# Fitting an antibody to an XkdN-like tail assembly chaperone

The surface this antibody covers is largely helical, with exposed hydrophobic side chains, several glutamates and arginines, and an acidic loop at one edge. It belongs to an XkdN-like tail assembly chaperone from Paenibacillaceae.

Target: MTEVHQETLLRKLLDTEMRPEKKLWMKRFDAEFHIQALDGKTINRIREQASYPTRNGKQVDEEKFGALLIEKACLVPDWTDKALLDAFGPTPTDVIQKRLLAGEIVRLTGDILQLSGFGDEEEAVEEAKN

Starting antibody Fv: VH: EVQLVESGGGVVQPGGSLRLSCAASGFTSRNYGMSWIRQAPGKGLEWVSGIFSILGNIYYRDSVKGRFTISRDNSRKTLYLQMNSLRAEDTAVYYCARSKSVLFLFFTLDYWGQGTTVTVSS VL: DIVMTQTPLSLPVTPGEPASISCRSNQDLSLDDELTLLEWYLQKPGQSPRLLIYKASNRYSGVPDRFSGSGAGTDFTLRISRVEAEDVGVYYCMQSVKHPATFGQGTKVDIK

Modelled complex:
């Protein structure tokens, strides 16, 4: 690895703003949502936050998981906005669950996970070529 | 390339047990779901059970709940179906299939194995 | 359980002519205005099923463009614009909106 290649790679690894981002048209709102990738540590923490015990071990509350994932990954809209929290809160996850349709939560969650490295292998290979 | 290979089928008497295996290769499993689908002789397709990759939640159709147990060994890239208290109506070819999954939903059973035959008869 | 009903159950076809298969569900399969979890599969004789159409109208990779899906809500159609001999087999629709996922009864397509 040349010194120039190593320095460029190190700079990218140090840049916390190098997370992949994506803009999504949300037809019902006639607006763009803006999401970013999450790292594995954040996703694991969200899974634990959404987990509940059962007689057969822990299970994940899937609706809560999706809402927490959207809260953390979504740059636009800002789900912590005071007007939203006052109207549909008290938490950002309450707002998300009250204002988004199930299909919208599924699509956003799918895109966030794909952006975070849980995508189709064919798509991942295509991205690596670029 | 994605490959799914089922094994463990056979002939058993009613009340018996079998363990099916599905060896998976050629993909990163963490954002994929896996399902068992069966087909009785001369009949249509019937979804039996599934496990979703990131959340680990497991689902069964009612007719097998309590008798069948789906599990996955990620280190061996193998999906299992433990079938207990087998009945004649469980006679079928059993396929494993891969899907994308998000929350409680799965999409696109895009790769299927060749199937393994289970026959339950006295 | 969501009941999926296919018609016809048997469809003799002449190569080169169009064919259509209907699938009806007893519940709405839409999760929003862009996400409808209705899929079509083909099981050729002696083979495992293969995915043809997902989300009601999207062709899966490698599926010929003579196959198309349409429909919304509870009524869906698979069309083959010009049937070829290799298209024989049993076609299934499937919903995955609610557990358990359920298939239609199948439509057997055969050459006349």
């Amino acid at each position: 690895m040349t010194e120039v290649h190593q320095e460029t790679l190190l700079r990218k690894l140090l840049d916390t703003e190098m997370r992949p981002e994506k803009k999504l048209w949300m037809k019902r709102f006639d607006a763009e949502f803006h999401i970013q990738a999450l790292d594995g540590k954040t996703i694991n923490r969200i899974r634990e936050q959404a987990s509940y015990p059962t007689r057969n071990g822990k299970q994940v509350d899937e609706e809560k998981f999706g809402a927490l994932l959207i809260e953390k990954a979504c740059l636009v809209p800002d789900w912590t906005d005071k007007a939203l929290l006052d109207a549909f809160g008290p938490t950002p996850t309450d707002v998300i669950q009250k204002r988004l349709l199930a299909g919208e939560i599924v699509r956003l969650t799918g895109d966030i996970l794909q952006l975070s490295g849980f995508g189709d292998e064919e798509e991942a290979v295509e991205e690596a070529k670029n | 390339e994605v490959q799914l290979v089922e094994s463990g089928g056979g002939v058993v008497q009613p009340g018996g047990s079998l363990r099916l295996s599905c060896a998976a290769s050629g993909f990163t499993s963490r954002n994929y779901g896996m399902s068992w689908i069966r087909q009785a002789p001369g009949k249509g397709l019937e979804w039996v059970s599934g496990i979703f990759s990131i959340l680990g939640n497991i689902y069964y159709r009612d007719s097998v709940k309590g008798r069948f147990t789906i599990s996955r060994d990620n280190s061996r890239k193998t999906l299992y179906l433990q079938m207990n208290s087998l009945r004649a109506e469980d006679t079928a070819v059993y396929y494993c299939a891969r899907s994308k999954s998000v929350l409680f939903l799965f999409f696109t059973l895009d790769y299927w194995g060749q199937g393994t035959t289970v026959t339950v008869s006295s | 359980d969501i009941v999926m009903t296919q018609t016809p159950l048997s469809l003799p076809v002449t190569p080169g002519e169009p064919a259509s298969i209907s699938c009806r569900s007893n519940q709405d399969l839409s999760l929003d205005d862009e996400l409808t979890l209705l899929e079509w599969y083909l099981q050729k004789p002696g083979q495992s099923p293969r995915l043809l159409i997902y989300k009601a109208s999207n062709r899966y990779s490698g599926v010929p463009d003579r196959f198309s899906g349409s429909g919304a809500g509870t009524d869906f159609t698979l069309r083959i614009s010009r049937v070829e001999a290799e298209d024989v087999g049993v076609y299934y629709c499937m919903q995955s909106v609610k557990h358990p996922a359920t298939f239609g009864q199948g439509t057997k397509v055969d050459i006349k």

Numbering runs sequentially along each chain. All structures and binding effects here are model predictions, not experimental findings. Each variant is compared with the parent sequence, the best design up to that point.

## Heavy-chain Gly26→Asp

Gly26→Asp ranks about level with the parent sequence and is set aside. This CDR-H1 glycine only grazes target Glu121, and aspartate finds no lasting partner. Heavy-chain Thr28 and Asn31 lose hydrogen bonds at no apparent cost.

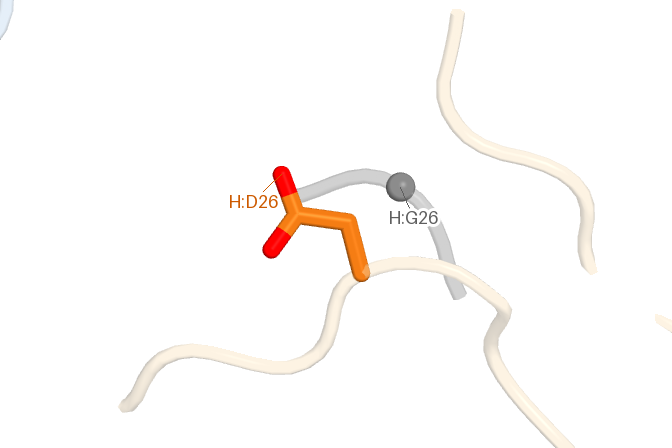
Heavy-chain Gly26→Asp, with old side chains gray, new ones orange and target residues blue in all close-ups, though none lies near enough here. The close-ups each come from a single predicted structure, whose polar contacts are dashed; the text goes by what most predictions agree on, which may be fewer bonds.

## Heavy-chain Phe52→Arg + light-chain His99→Thr

This pair ranks higher and becomes the parent sequence. In CDR-H2, Phe52 has no steady target contact, whereas arginine lies against target Glu62 and forms a salt bridge. Light-chain position 99 stays off the target either way. The charge pairing is the likelier cause, though neither mutation is tested alone.

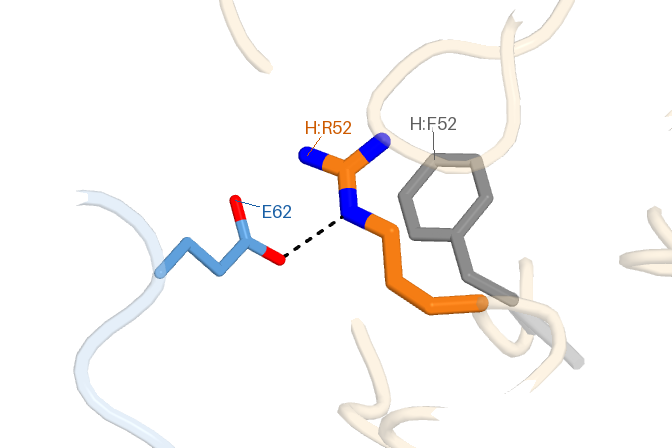
Heavy-chain Phe52→Arg beside target Glu62.

## Heavy-chain Ser101→Asp + Phe106→Tyr

Together, these CDR-H3 mutations underperform in silico and are dropped. Phe106 rests against target Val106, a hydrophobic contact the more polar tyrosine does not keep. Neither residue at heavy-chain 101 holds the target here. Contacts with target Phe118, Glu62 and Leu113 also fade, suggesting a wider loosening.

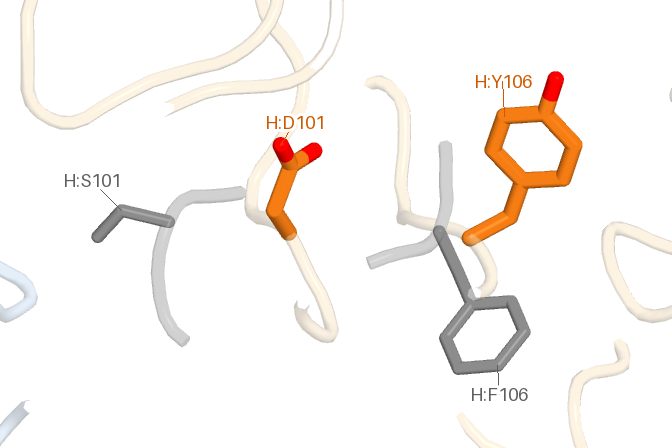
Heavy-chain Ser101→Asp + Phe106→Tyr, with no target residue close enough to draw.

## Heavy-chain Leu55→Thr

Leu55→Thr is predicted to bind more tightly and is carried forward. Like leucine, threonine nestles against target Val60, Glu62 and Phe65, but its hydroxyl adds a hydrogen bond to Glu62. Neighbouring heavy-chain Ile54 now reaches Phe65 too. A small, partly polar side chain seems to suit this boundary between greasy and charged surface.

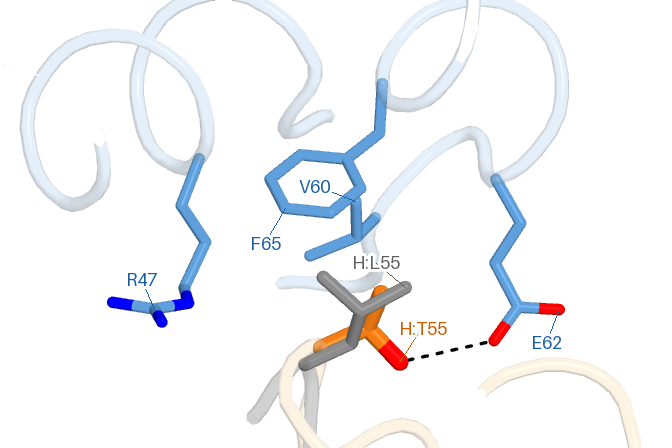
Heavy-chain Leu55→Thr among target Arg47, Val60, Glu62 and Phe65.

## Light-chain Asp32→Ile

The prediction hardly moves with Asp32→Ile, so aspartate stays. This CDR-L1 residue touches target Gly103 and forms a salt bridge with Arg107. Isoleucine gives up the bridge but leans on Gly103, Glu104 and Arg107, perhaps an even trade.

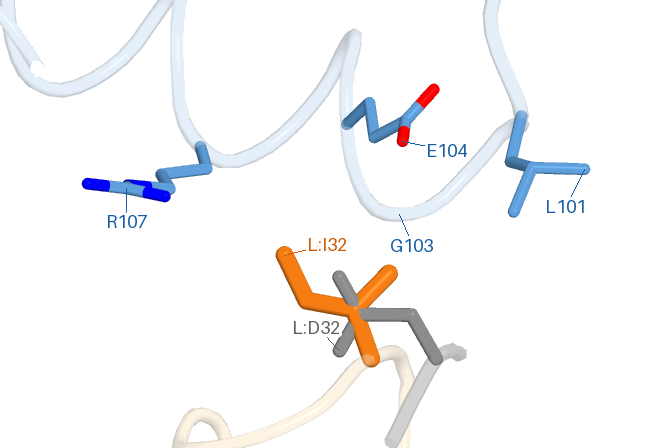
Light-chain Asp32→Ile near target Leu101, Gly103, Glu104 and Arg107.

## Heavy-chain Arg98→Phe + Phe106→Leu

This variant comes out neither ahead nor behind and is not kept. Arg98 loses its salt bridge to target Glu122, and Leu106 misses target Val106. Heavy-chain Lys100 and Leu103 pick up those respective partners, which may compensate.

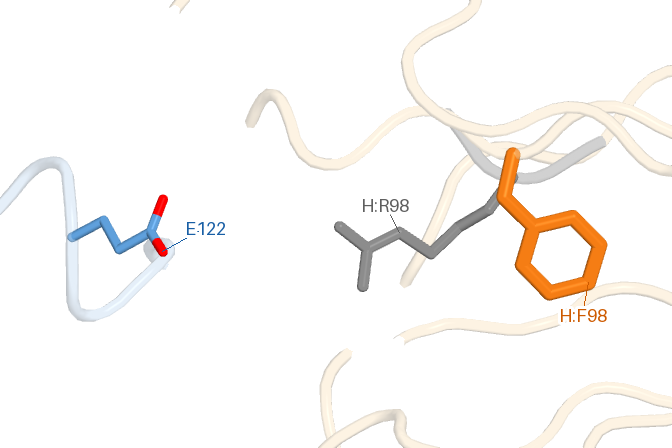
Heavy-chain Arg98→Phe with target Glu122.

## Heavy-chain Ile54→Pro + Thr55→Glu

These mutations rank far lower and are discarded. Proline preserves Ile54's backbone hydrogen bond to target Arg47 and its contacts with Phe65, Leu113 and Phe118, and adds Ile43. Glu55, however, replaces the hydrogen bond to target Glu62 with a nearby negative charge. Repulsion is a plausible cause, although proline may also strain the loop.

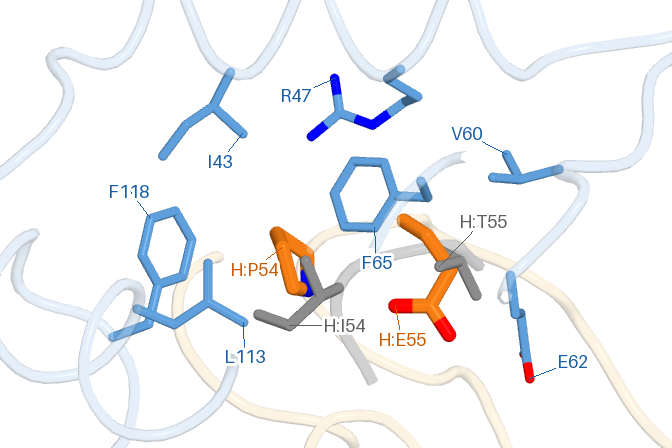
Heavy-chain Ile54→Pro + Thr55→Glu amid target Ile43, Arg47, Val60, Glu62, Phe65, Leu113 and Phe118.

## Heavy-chain Ser101→Glu

Ser101→Glu leaves the ranking essentially unchanged and is not adopted. In the current parent sequence, serine hydrogen-bonds to the backbone of target Phe118, while glutamate makes no stable contact. That bond appears dispensable.

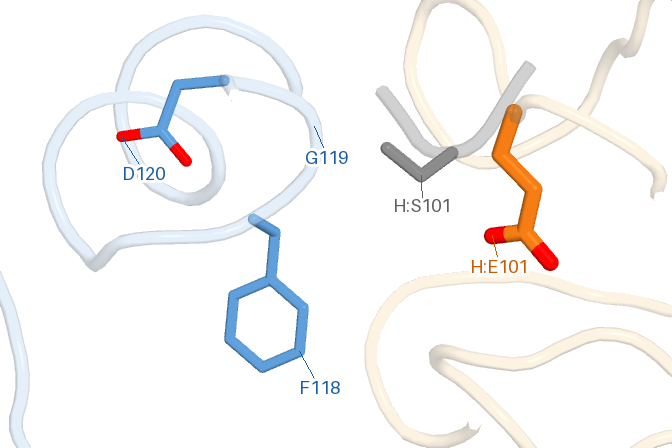
Heavy-chain Ser101→Glu near target Phe118, Gly119 and Asp120.

## Heavy-chain Val102→Ile + Leu105→Arg

The pair outperforms the parent sequence in silico and replaces it. Valine touches target Gln114 and Gly119; the longer isoleucine settles along the helix at Gly110, Leu113 and Gln114. Arg105 gives up leucine's contact with target Val106, stays against Glu62 and forms a salt bridge with Glu63. Light-chain Glu34 also pairs with target Lys27. Both helix packing and charge matching may contribute.

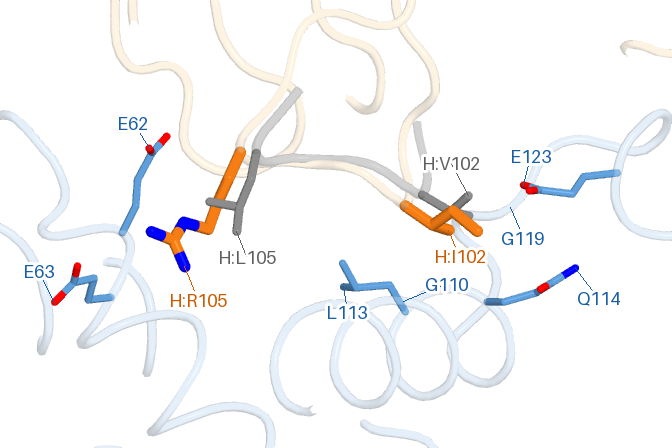
Heavy-chain Val102→Ile + Leu105→Arg with target Glu62, Glu63, Gly110, Leu113, Gln114, Gly119 and Glu123.

## Heavy-chain Ser29→Phe + Ser101→Glu

By the model, this combination is less likely to bind, and it is dropped. Position 29 in CDR-H1 has no steady target contact before or after. Glu101 forfeits the bond to target Phe118, and heavy-chain Ile102 slips off Gly110 and Leu113. Since Glu101 alone is tolerated in the previous parent sequence, the bulky phenylalanine may be acting indirectly.

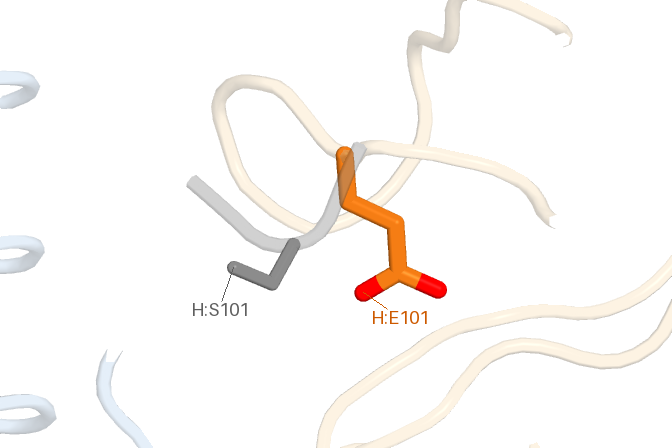
Heavy-chain Ser101→Glu, with no target residue within drawing range.

## Heavy-chain Ser101→Glu + Leu103→Asn

These mutations tie with the parent sequence, which stands. Leu103 merely brushes target Val106, whereas asparagine contacts Val106 and Thr109 and hydrogen-bonds to the latter. That gain may be offset elsewhere: the Ser101 bond disappears, and heavy-chain Arg52 and Thr55 lose their bonds to target Glu62.

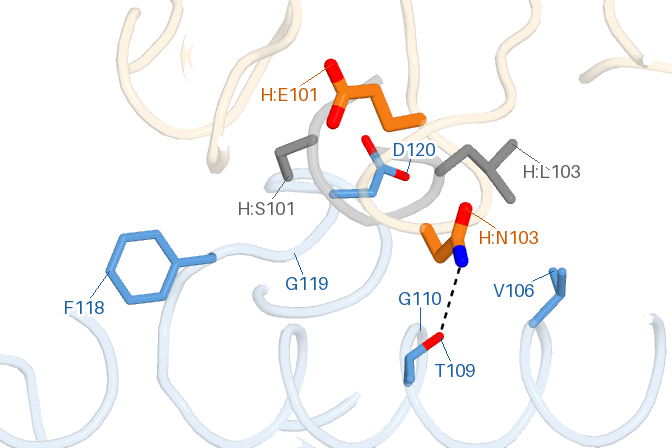
Heavy-chain Ser101→Glu + Leu103→Asn near target Val106, Thr109, Gly110, Phe118, Gly119 and Asp120.

## Heavy-chain Ser101→Glu + light-chain Ala101→Pro

This variant comes out behind in the prediction and is left out. Glutamate loses serine's backbone bond and this time sits near target Glu123, acid beside acid. Heavy-chain Ile102 lets go of Gly110 and Gln114. The CDR-L3 proline, like the alanine, stays off the target, so any effect it has is probably indirect.

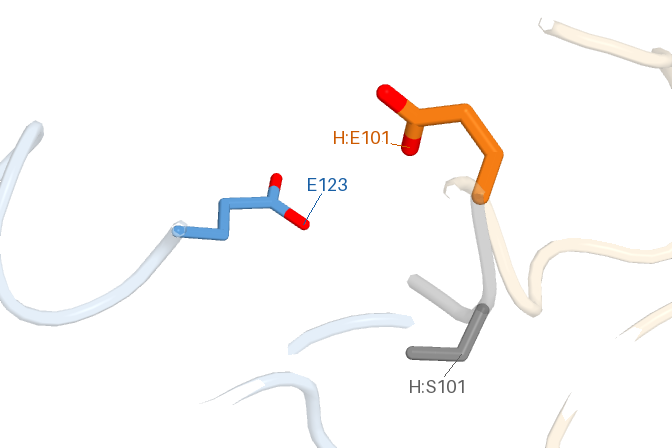
Heavy-chain Ser101→Glu beside target Glu123.

## Heavy-chain Asn57→Trp + Ser101→Tyr

With these mutations the antibody is predicted to bind far more weakly, so neither is retained. Asn57 lies along the target's Gln59–Val60 strand and hydrogen-bonds to the Val60 backbone. Tryptophan loses that bond and meets Arg47, Val60, Glu62 and Phe65, while Tyr101 trades its Phe118 bond for a glancing contact with Glu122. The antibody adopts a different pose, suggesting that the original cannot accommodate one or both rings.

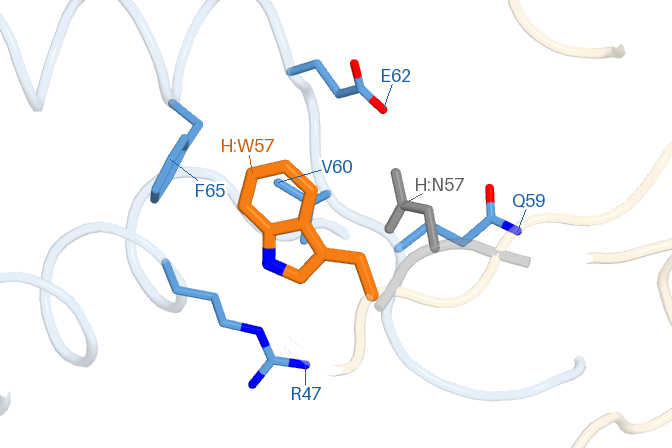
Heavy-chain Asn57→Trp among target Arg47, Gln59, Val60, Glu62 and Phe65.

## Heavy-chain Lys100→Arg + Asp110→Glu

These charge-preserving swaps rank about the same and are passed over. Lysine's salt bridges to target Asp120 and Glu123 vanish, but so does the unfavorable approach of heavy-chain Asp110 to Asp120. The effects may cancel.

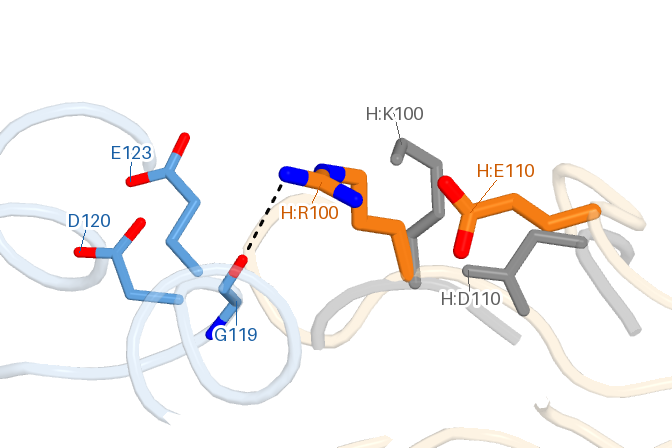
Heavy-chain Lys100→Arg + Asp110→Glu near target Gly119, Asp120 and Glu123.

## Heavy-chain Ser101→Val

Ser101→Val ranks lower, and serine remains. Valine cannot make the bond to target Phe118 and only skims Gly119. The pose shifts, and heavy-chain Arg52 and Thr55 lose contacts with Glu62. Because glutamate sheds the same bond without penalty, valine's branched, nonpolar shape is the likelier problem.

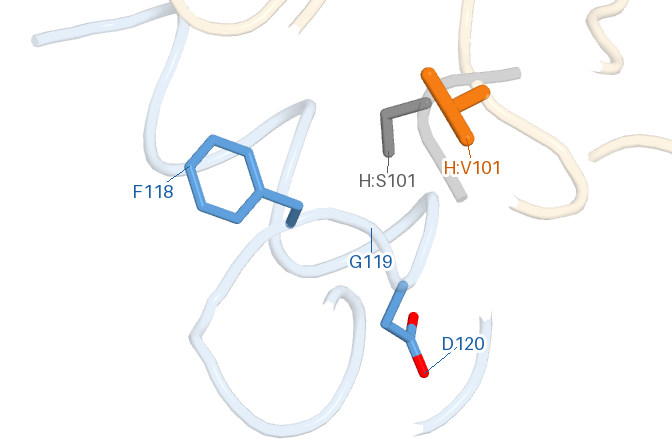
Heavy-chain Ser101→Val near target Phe118, Gly119 and Asp120.

## The final design

The best design carries heavy-chain Phe52→Arg + Leu55→Thr + Val102→Ile + Leu105→Arg and light-chain His99→Thr. It ranks far higher than the starting antibody, with moderate confidence in the predicted interface.

Final sequence: VH: EVQLVESGGGVVQPGGSLRLSCAASGFTSRNYGMSWIRQAPGKGLEWVSGIRSITGNIYYRDSVKGRFTISRDNSRKTLYLQMNSLRAEDTAVYYCARSKSILFRFFTLDYWGQGTTVTVSS VL: DIVMTQTPLSLPVTPGEPASISCRSNQDLSLDDELTLLEWYLQKPGQSPRLLIYKASNRYSGVPDRFSGSGAGTDFTLRISRVEAEDVGVYYCMQSVKTPATFGQGTKVDIK

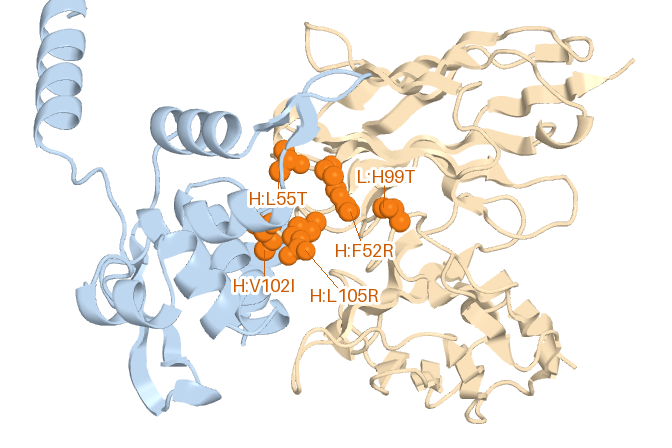
The final complex, with the target pale blue, the antibody pale orange and mutated side chains as orange spheres.

## What this target wants

The predictions favor positive charges and hydrogen-bond donors around target Glu62 and Glu63, supplied by heavy-chain Arg52, Thr55, Tyr59 and Arg105. Of the retained mutations, only Thr55 is tested alone.

Beside that acidic patch, they favor hydrophobic cover: heavy-chain Ile54 on target Phe65 and Phe118, Ile102 along Gly110–Gln114, Phe104 on Phe65 and Thr109, and Phe106 with light-chain Leu31 and Leu35 around Val106. Compact polar residues suit heavy-chain 57 and 101, where they reach the target's backbone. Peripheral salt bridges from heavy-chain Lys100 and light-chain Asp32 appear negotiable.

The modelled results argue against valine at heavy-chain 101 and, less certainly because these come paired with other mutations, against an acid facing target Glu62 or large aromatics at heavy-chain 57 and 101.